User: The target is a putative nickel-responsive regulator from Archaea.

Target sequence: MSKPDAVARVSVSLPPGLLEKFDRVAGETGFKDRSKALQLSMRNFIAEEESVHTAGSITGALLVIYNHETRGIDARLTDLEHDNRKIIASSTHMHLGPSHCLKVLVVRGRVREVRGFEKQLRNLKGIMQLKLSFLKTESD

Starting minibinder: MKEKDKKEWRKELRKKAKEQAKKLGGSVEFKDDTNDIDFDPDNDKLNESKIISFALTLAKFTIAFLLEKDKQ

Predicted complex (target, then binder):
Amino acid sequence: MSKPDAVARVSVSLPPGLLEKFDRVAGETGFKDRSKALQLSMRNFIAEEESVHTAGSITGALLVIYNHETRGIDARLTDLEHDNRKIIASSTHMHLGPSHCLKVLVVRGRVREVRGFEKQLRNLKGIMQLKLSFLKTESD
Amino acid sequence: MKEKDKKEWRKELRKKAKEQAKKLGGSVEFKDDTNDIDFDPDNDKLNESKIISFALTLAKFTIAFLLEKDKQ
């Protein structure tokens, strides 16, 4: 039935600056062309999203870069961390200059709880980047 | 984590953070009895990739520490 040959051809609209940076970084990391870099990026996205539905528990890291000058962000972060304290194994706070902070939150808990915490963080004003990295999973 | 283990973890984390910061061309300062780290890279441009790598290294160390304590 299937042959290891065919490609799907698609057109996408992207901000020019994003595409330019993507191409430059892909070249610096050894990709021959945009299609190869995109394929890996898509595979990684799919694997990360599918892990939510295949694992009962995870251990991982939430990396949160935020503008600490945003009104109320420190209090809201404290509240969210307290509300999610059962899944937070450790918290490390880094000052990255006059206006930026990085929190490194090691999390251990059920995937749905960790993803819920991630969504709460993503919805805060002042969050500039949020990354969840799964480092270990266990079946329920 | 036991209070004894938290003190051990913090001491080893600070050692690891100092080692990693030097590799990235920066330095770190710590407040007593806190997990706060002031990271000051020597470069005049903030490199997001290096900061993320630094943070993931500390997270991986912490996870390894927790897994080791779970065996006990």

Expert: Every structure and binding outcome discussed here comes from computational prediction rather than measurement.

User: If the first trial makes p.Asp36Leu/p.Phe54Tyr/p.Ile63Thr/p.Leu67Asn in the binder, do we lose predicted affinity?

Expert: Yes, it falls sharply, with no reliable pose, so the starting design remains the baseline. There, Asp36 hydrogen-bonds to target His93. On the binder's second helix, Phe54 rests on target Met94, Ile63 covers target Thr59, Gly60, Val106 and Leu135, and Leu67 grazes target Lys136. Removing a hydrogen-bonding side chain while making three greasy ones more polar could hurt in several places.

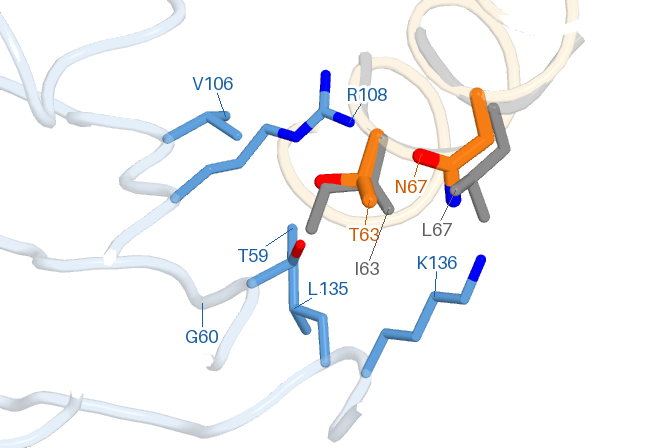
Binder mutations p.Ile63Thr/p.Leu67Asn near target Val106, Leu135 and Lys136, with old side chains gray, new ones orange and target residues blue. Dashes in these pictures mark polar contacts in a single prediction; the text counts only contacts that most of the models share.

User: Does the p.Leu13Phe/p.Ala55Gly variant retain less predicted affinity than the baseline?

Expert: No, it holds more and becomes the baseline. On the first helix, Phe13 packs against target Thr92, which leucine only brushed. Gly55 gives up alanine's packing on target Leu63, but binder Ile51 and Ile52 now reach target Ile65. Removing the methyl may let the second helix settle differently, though either mutation could be responsible.

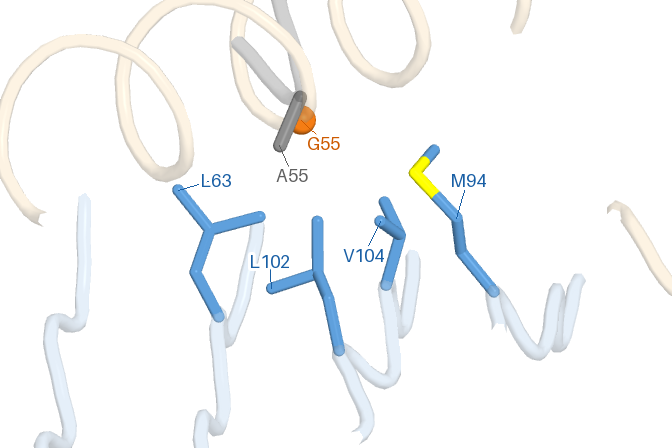
Binder p.Ala55Gly beside target Leu63, Leu102 and Val104.

User: Should p.Ala59Val/p.Leu66Glu be considered a gain-of-binding variant?

Expert: No, it loses much of its predicted binding and has no dependable pose. Ala59 lies lightly against target Ala61, Val104 and Val106, where branched valine may not fit. Leu66 skims target Ala89, Val106 and Arg108. Glutamate might pair with that arginine, but would also put charge beside nonpolar side chains.

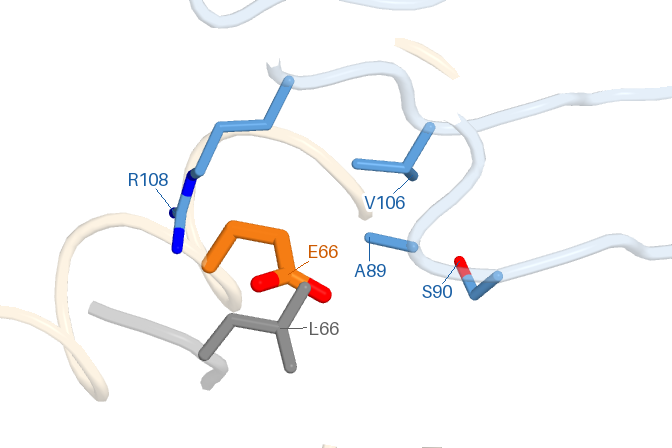
Binder p.Leu66Glu near target Ala89, Val106 and Arg108.

User: What would you expect from p.Ile37Glu/p.Glu48Met?

Expert: Expect much weaker binding, as the model cannot place it with confidence. Binder Ile37 sits on a strand that pairs with the target's backbone at His93 and His95, and its side chain covers target Thr92 and Met94. A charge probably suits that spot poorly. Methionine also cannot replace Glu48's hydrogen bond to target Gln129.

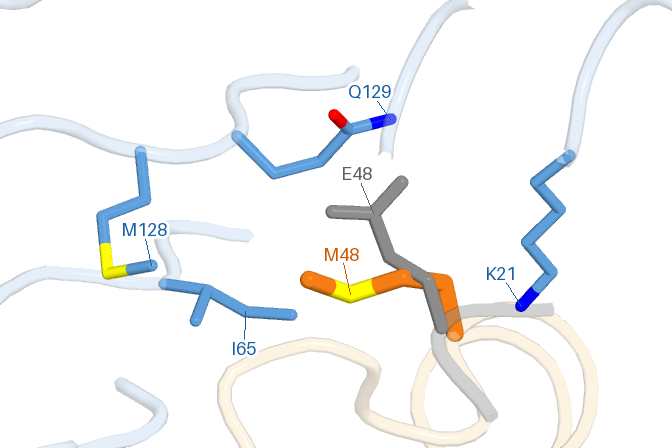
Binder p.Glu48Met near target Ile65 and Gln129.

User: If we make p.Phe13Leu/p.Asn35Ala/p.Leu46Ala/p.Phe61Leu, do we lose affinity?

Expert: Yes, predicted affinity falls. Leu13 loses phenylalanine's contact with target Thr92. Ala35 trades asparagine's contacts with target Ser91 and Thr92 for a backbone hydrogen bond to target His93, while binder Phe39 loses its own to target His95. Binder positions 46 and 61 make no steady target contact before or after, so any effect there is presumably indirect.

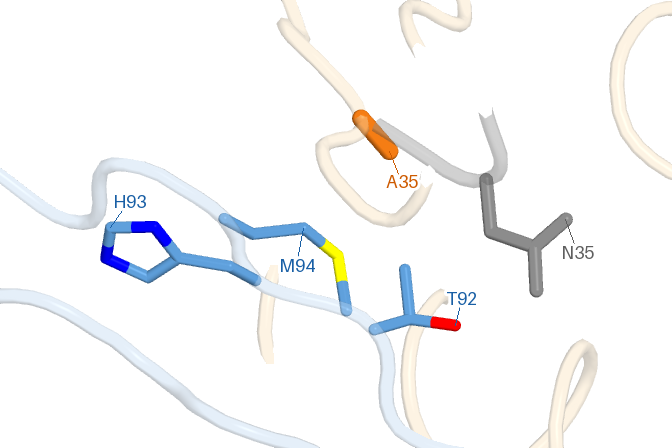
Binder p.Asn35Ala near target Thr92 and His93, with the old binder laid onto the new pose.

User: Does p.Phe13Lys/p.Ala59Val retain less affinity than the baseline?

Expert: Yes, far less is predicted, and no convincing pose emerges. Lysine puts a flexible, charged chain where a ring meets target Thr92, and valine again adds bulk facing target Ala61, Val104 and Val106. Both are plausible causes.

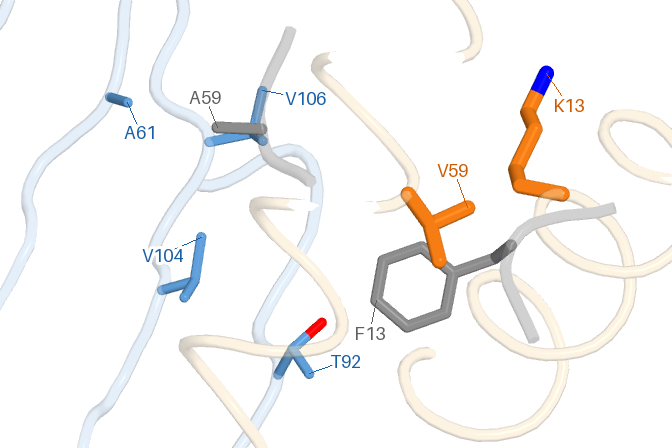
Binder p.Phe13Lys/p.Ala59Val near target Thr92, Ala61 and Val104, with the variant laid onto the earlier pose.

User: Does p.Phe13Ala/p.Phe54Leu count as a gain-of-binding variant?

Expert: No, the computed loss is large. Ala13 no longer reaches target Thr92, Leu54 has no steady hold on target Met94, and binder Glu48 loses its hydrogen bond to target Gln129. Shrinking both rings together may leave too little nonpolar surface against this target strand.

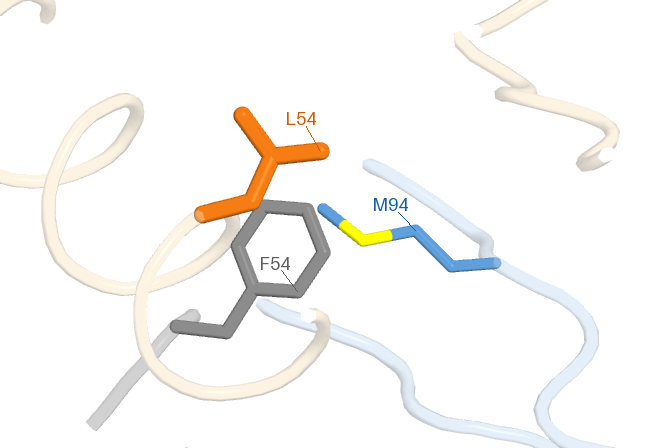
Binder p.Phe54Leu beside target Met94.

User: What would you expect if p.Phe54Asn/p.Leu67Ile were tested against the target?

Expert: Expect far weaker binding, with no trustworthy pose. Small, polar asparagine is a poor substitute for a ring lying on target Met94. Leu67 only grazes target Lys136, so position 54 is the likelier cause, although isoleucine is also less favorable in a helix.

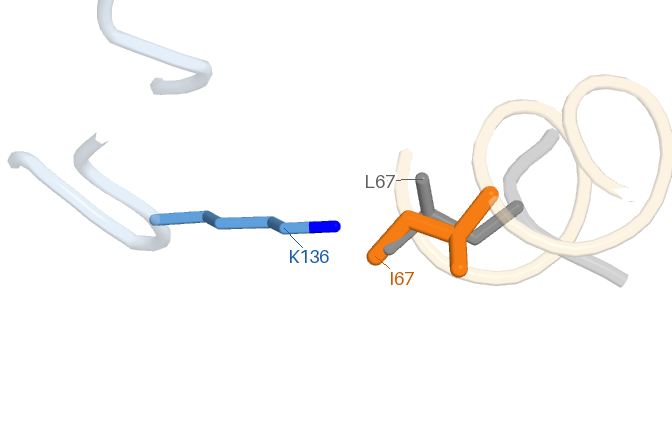
Binder p.Leu67Ile beside target Lys136.

User: If we make p.Trp9Phe/p.Asp33Asn/p.Asn35Ala/p.Ile63Met, do we lose affinity?

Expert: No, we gain predicted affinity, and this is the new baseline. Loop residue Asp33 had no steady contact, whereas Asn33 hydrogen-bonds to the backbone of target Ala89 and Ser91. Ala35 pairs with the backbone of target Ser91 and His93. The pose shifts, bringing binder Phe9 and Phe13 onto target Ser90, while Met63 keeps isoleucine's packing on target Thr59, Gly60 and Val106. Strand pairing thus extends toward target Ala89, although binder Ile37 loses its bond to target His95. That extension may explain the gain, but no mutation is isolated, and Ala35 also appears in a weaker variant.

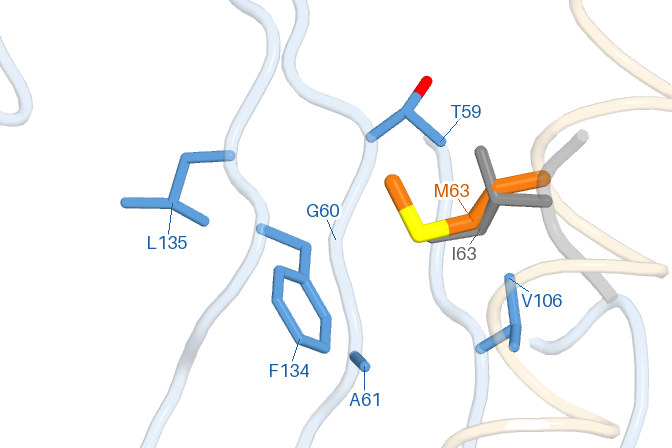
Binder p.Ile63Met near target Thr59, Gly60 and Val106.

User: Does p.Gly55His/p.Met63Glu retain less affinity than this baseline?

Expert: Yes, much less by prediction, and its placement is uncertain. Gly55 lies close to target Thr92, Met94 and Val104, probably leaving little room for a ring. Glutamate would bring a charge onto the patch around target Gly60 and Val106 that methionine covers.

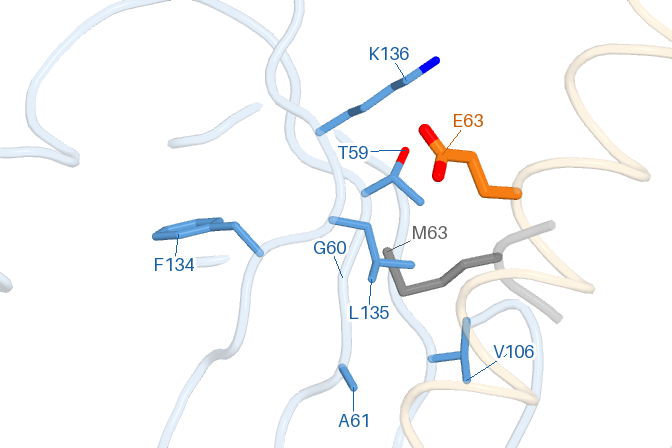
Binder p.Met63Glu near target Thr59, Gly60 and Val106.

User: Should p.Ala35Pro/p.Ile51Ala be considered a gain-of-binding variant?

Expert: No, predicted binding drops steeply. Proline has no backbone NH to donate. It touches target Thr92, but alanine's hydrogen bonds to target Ser91 and His93 disappear, as do binder Asn33's bonds nearby. Ala51 still meets target Leu96 but loses isoleucine's contact with target Met94. Both strand pairing and helix packing appear to suffer.

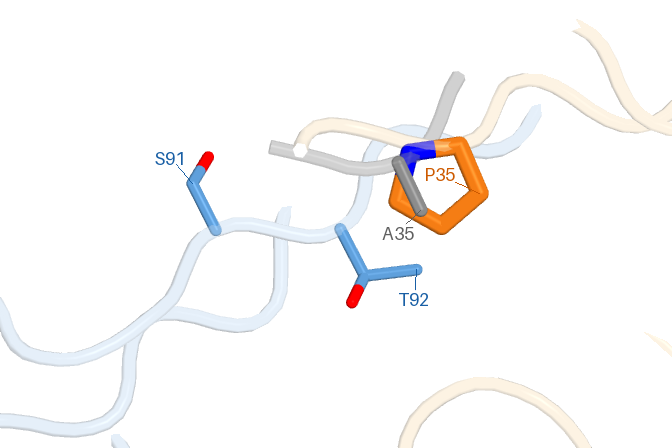
Binder p.Ala35Pro beside target Ser91 and Thr92.

User: What would you expect from p.Ala59Arg/p.Leu67Lys?

Expert: Expect much weaker binding, probably. Arg59 reaches beyond alanine's light contacts to target Leu63 and Lys131 and hydrogen-bonds to target Ser133. However, the pose shifts, and binder Asn33 loses target Ala89 and Ser90. Lys67 also gives up leucine's packing on target Lys136, a like charge. The new contacts seem to cost more than they bring.

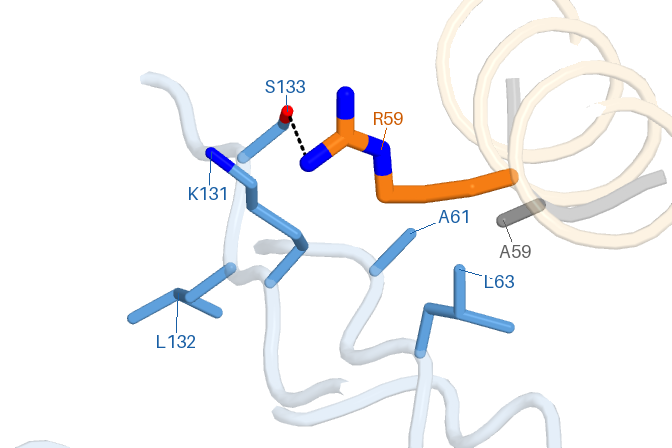
Binder p.Ala59Arg near target Leu63, Lys131 and Ser133, with the old binder laid onto the new pose.

User: If we make p.Ala35Ile/p.Ile51Asn, do we lose affinity?

Expert: Yes, the predicted fall is large, with no well-defined pose. Asn51 puts a polar amide where isoleucine packs against target Met94 and Leu96. Isoleucine usually suits strands and could keep Ala35's backbone bonds, so position 51 is the easier explanation, though crowding near target Ser91 is possible.

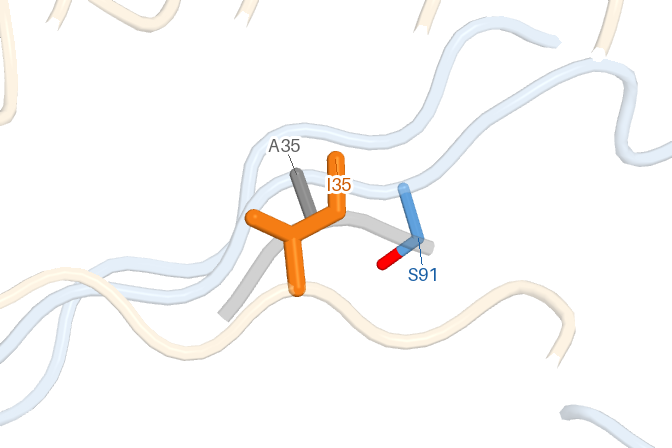
Binder p.Ala35Ile beside target Ser91, with the variant laid onto the earlier pose.

User: Does p.Asp36Asn/p.Glu48Trp/p.Phe54Leu/p.Leu58Val retain less affinity than the baseline?

Expert: Yes, far less is predicted, and the model settles on no pose. Asn36 removes the charge from a side chain bonded to target His93, and Trp48 adds bulk beside target Leu96. Leu54 and Val58 shrink the side chains covering target Met94 and Thr92. Their separate effects cannot be untangled.

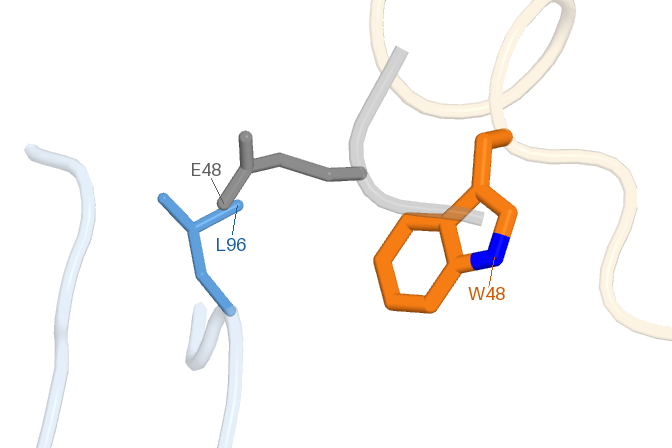
Binder p.Glu48Trp beside target Leu96, with the variant laid onto the earlier pose.

User: Is p.Glu48Ile/p.Leu56Tyr/p.Leu58Asn/p.Lys60Ala a gain-of-binding variant?

Expert: No, it loses predicted binding heavily and lacks a credible pose. Tyrosine may crowd target Leu63, where Leu56 packs, and asparagine replaces Leu58's nonpolar contact with target Thr92. Glu48 touches target Leu96, which isoleucine could in principle suit, and Lys60 has no steady contact to lose.

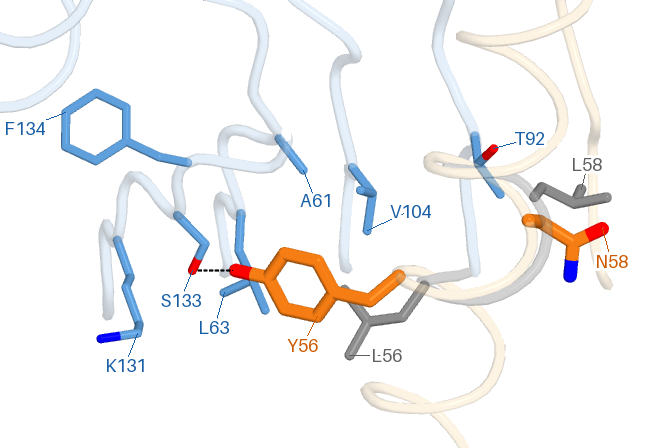
Binder p.Leu56Tyr/p.Leu58Asn near target Leu63, Thr92 and Val104.

User: What would you expect if p.Ala59Tyr/p.Met63Ile were applied?

Expert: Expect far weaker binding, in a different modelled pose. Tyr59 packs on target Ala61, Leu62, Leu63 and Lys131 and hydrogen-bonds to target Ser133. Ile63 touches target Leu135 instead of methionine's patch around target Val106. Since isoleucine covers that patch in earlier baselines, the likelier cause is tyrosine displacing the helix.

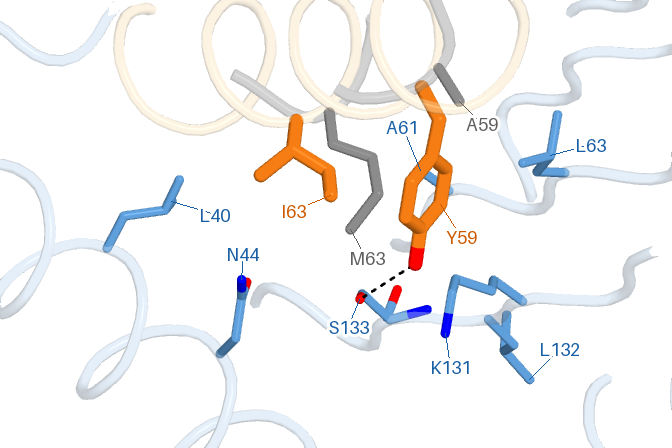
Binder p.Ala59Tyr/p.Met63Ile with target Ala61, Leu63 and Ser133, and the old binder laid onto the new pose.

User: If we make p.Glu48Arg/p.Phe54Leu, do we lose affinity?

Expert: No, predicted affinity rises, and the baseline takes both mutations. Arg48 packs on target Leu96 as glutamate did, and Leu54 keeps phenylalanine's contact with target Met94, so the contacts do not explain the gain. Leu54 also occurs in two much weaker variants, so its effect may depend on the accompanying mutations, or those may have caused the losses.

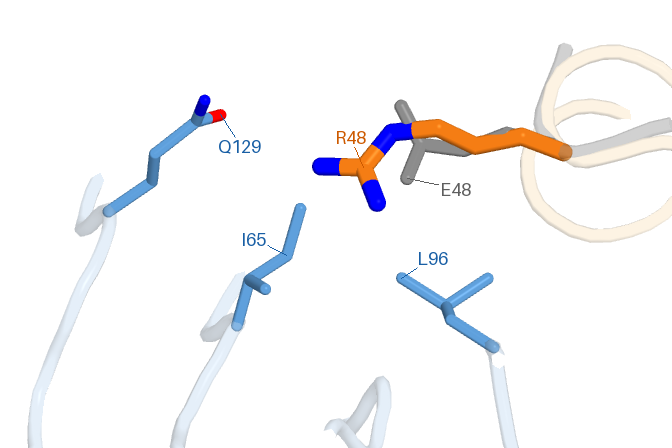
Binder p.Glu48Arg near target Ile65, Leu96 and Gln129.

User: Does p.Leu58Phe/p.Asp70Gly retain less affinity than that baseline?

Expert: Yes, it is predicted to retain far less. Phe58 still packs on target Thr92, but Gly70 loses aspartate's salt bridge to target Arg108. Binder Ile52, Met63 and Leu67 also lose contact with target Leu102, Leu135 and Lys136, respectively. The larger ring may lift the helix, or glycine may loosen its end.

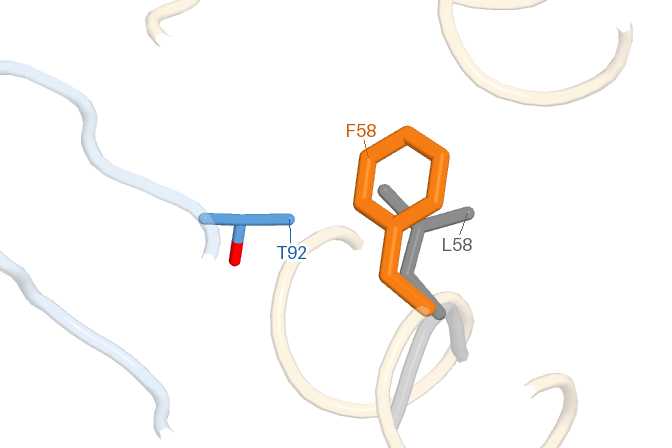
Binder p.Leu58Phe beside target Thr92.

User: Should p.Phe13Tyr/p.Phe39Tyr/p.Leu66Ile/p.Asp70Pro be considered a gain-of-binding variant?

Expert: No, it loses a great deal of predicted binding. Tyr13 adds hydrogen bonds to target Ser91 and Thr92, Tyr39 moves from target Met94 to bond with target His95, and Ile66 keeps leucine's packing on target Ala89 and Arg108. But Pro70 removes the salt bridge and may distort the helix end, and binder Leu54 leaves target Met94. The added hydrogen bonds apparently do not compensate.

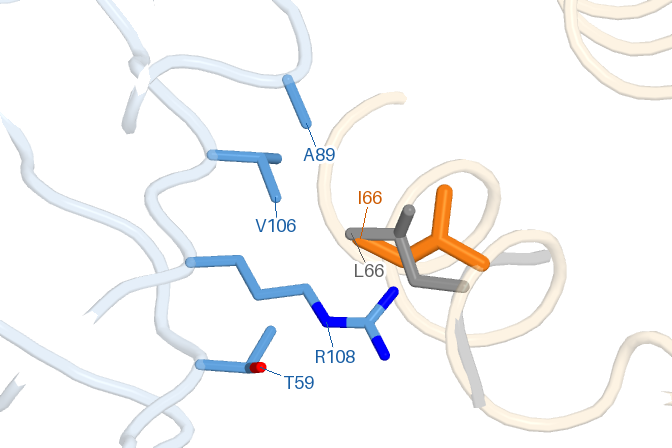
Binder p.Leu66Ile near target Ala89, Val106 and Arg108.

User: Which design is best overall, and what does this target want?

Expert: The best is p.Trp9Phe/p.Leu13Phe/p.Asp33Asn/p.Asn35Ala/p.Glu48Arg/p.Phe54Leu/p.Ala55Gly/p.Ile63Met, predicted to bind far better than the start, with a confidently modelled interface.

Final sequence: MKEKDKKEFRKEFRKKAKEQAKKLGGSVEFKDNTADIDFDPDNDKLNRSKIISLGLTLAKFTMAFLLEKDKQ

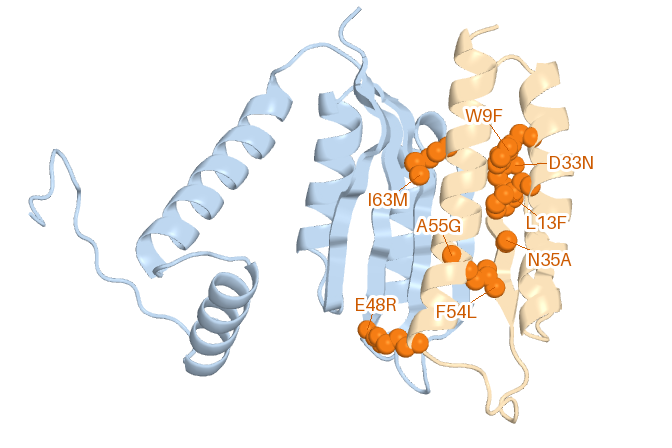
The whole final complex, with the target pale blue, the binder pale orange and side chains that differ from the start as orange spheres.

The predictions favor a binder strand paired with the target's backbone from Ala89 to His93, using Asn33, Ala35 and Ile37, with Asp36 bonded to target His93. Beside it, binder Phe9 and Phe13 rest on target Ser90.

They also favor nonpolar packing across the target's sheet. Binder Ile37, Phe39, Ile51 and Leu54 surround target Met94, Ile52 meets target Leu102, Leu58 covers target Thr92, and Met63 lies over target Gly60 and Val106. Binder positions 55 and 59 appear to need small residues, here glycine and alanine. At the ends of that helix, Arg48 lies on target Leu96, while Leu66 and Asp70 meet target Arg108 through packing and a salt bridge.

They disfavor proline in the pairing strand, bulk at binder positions 55 and 59, polar or charged replacements at 37, 51, 54, 58 and 63, and losing Phe13 or Asp70. Because every trial combines mutations, these preferences are inferred for each position, but extra contacts repeatedly fail to help when the existing pairing or packing gives way.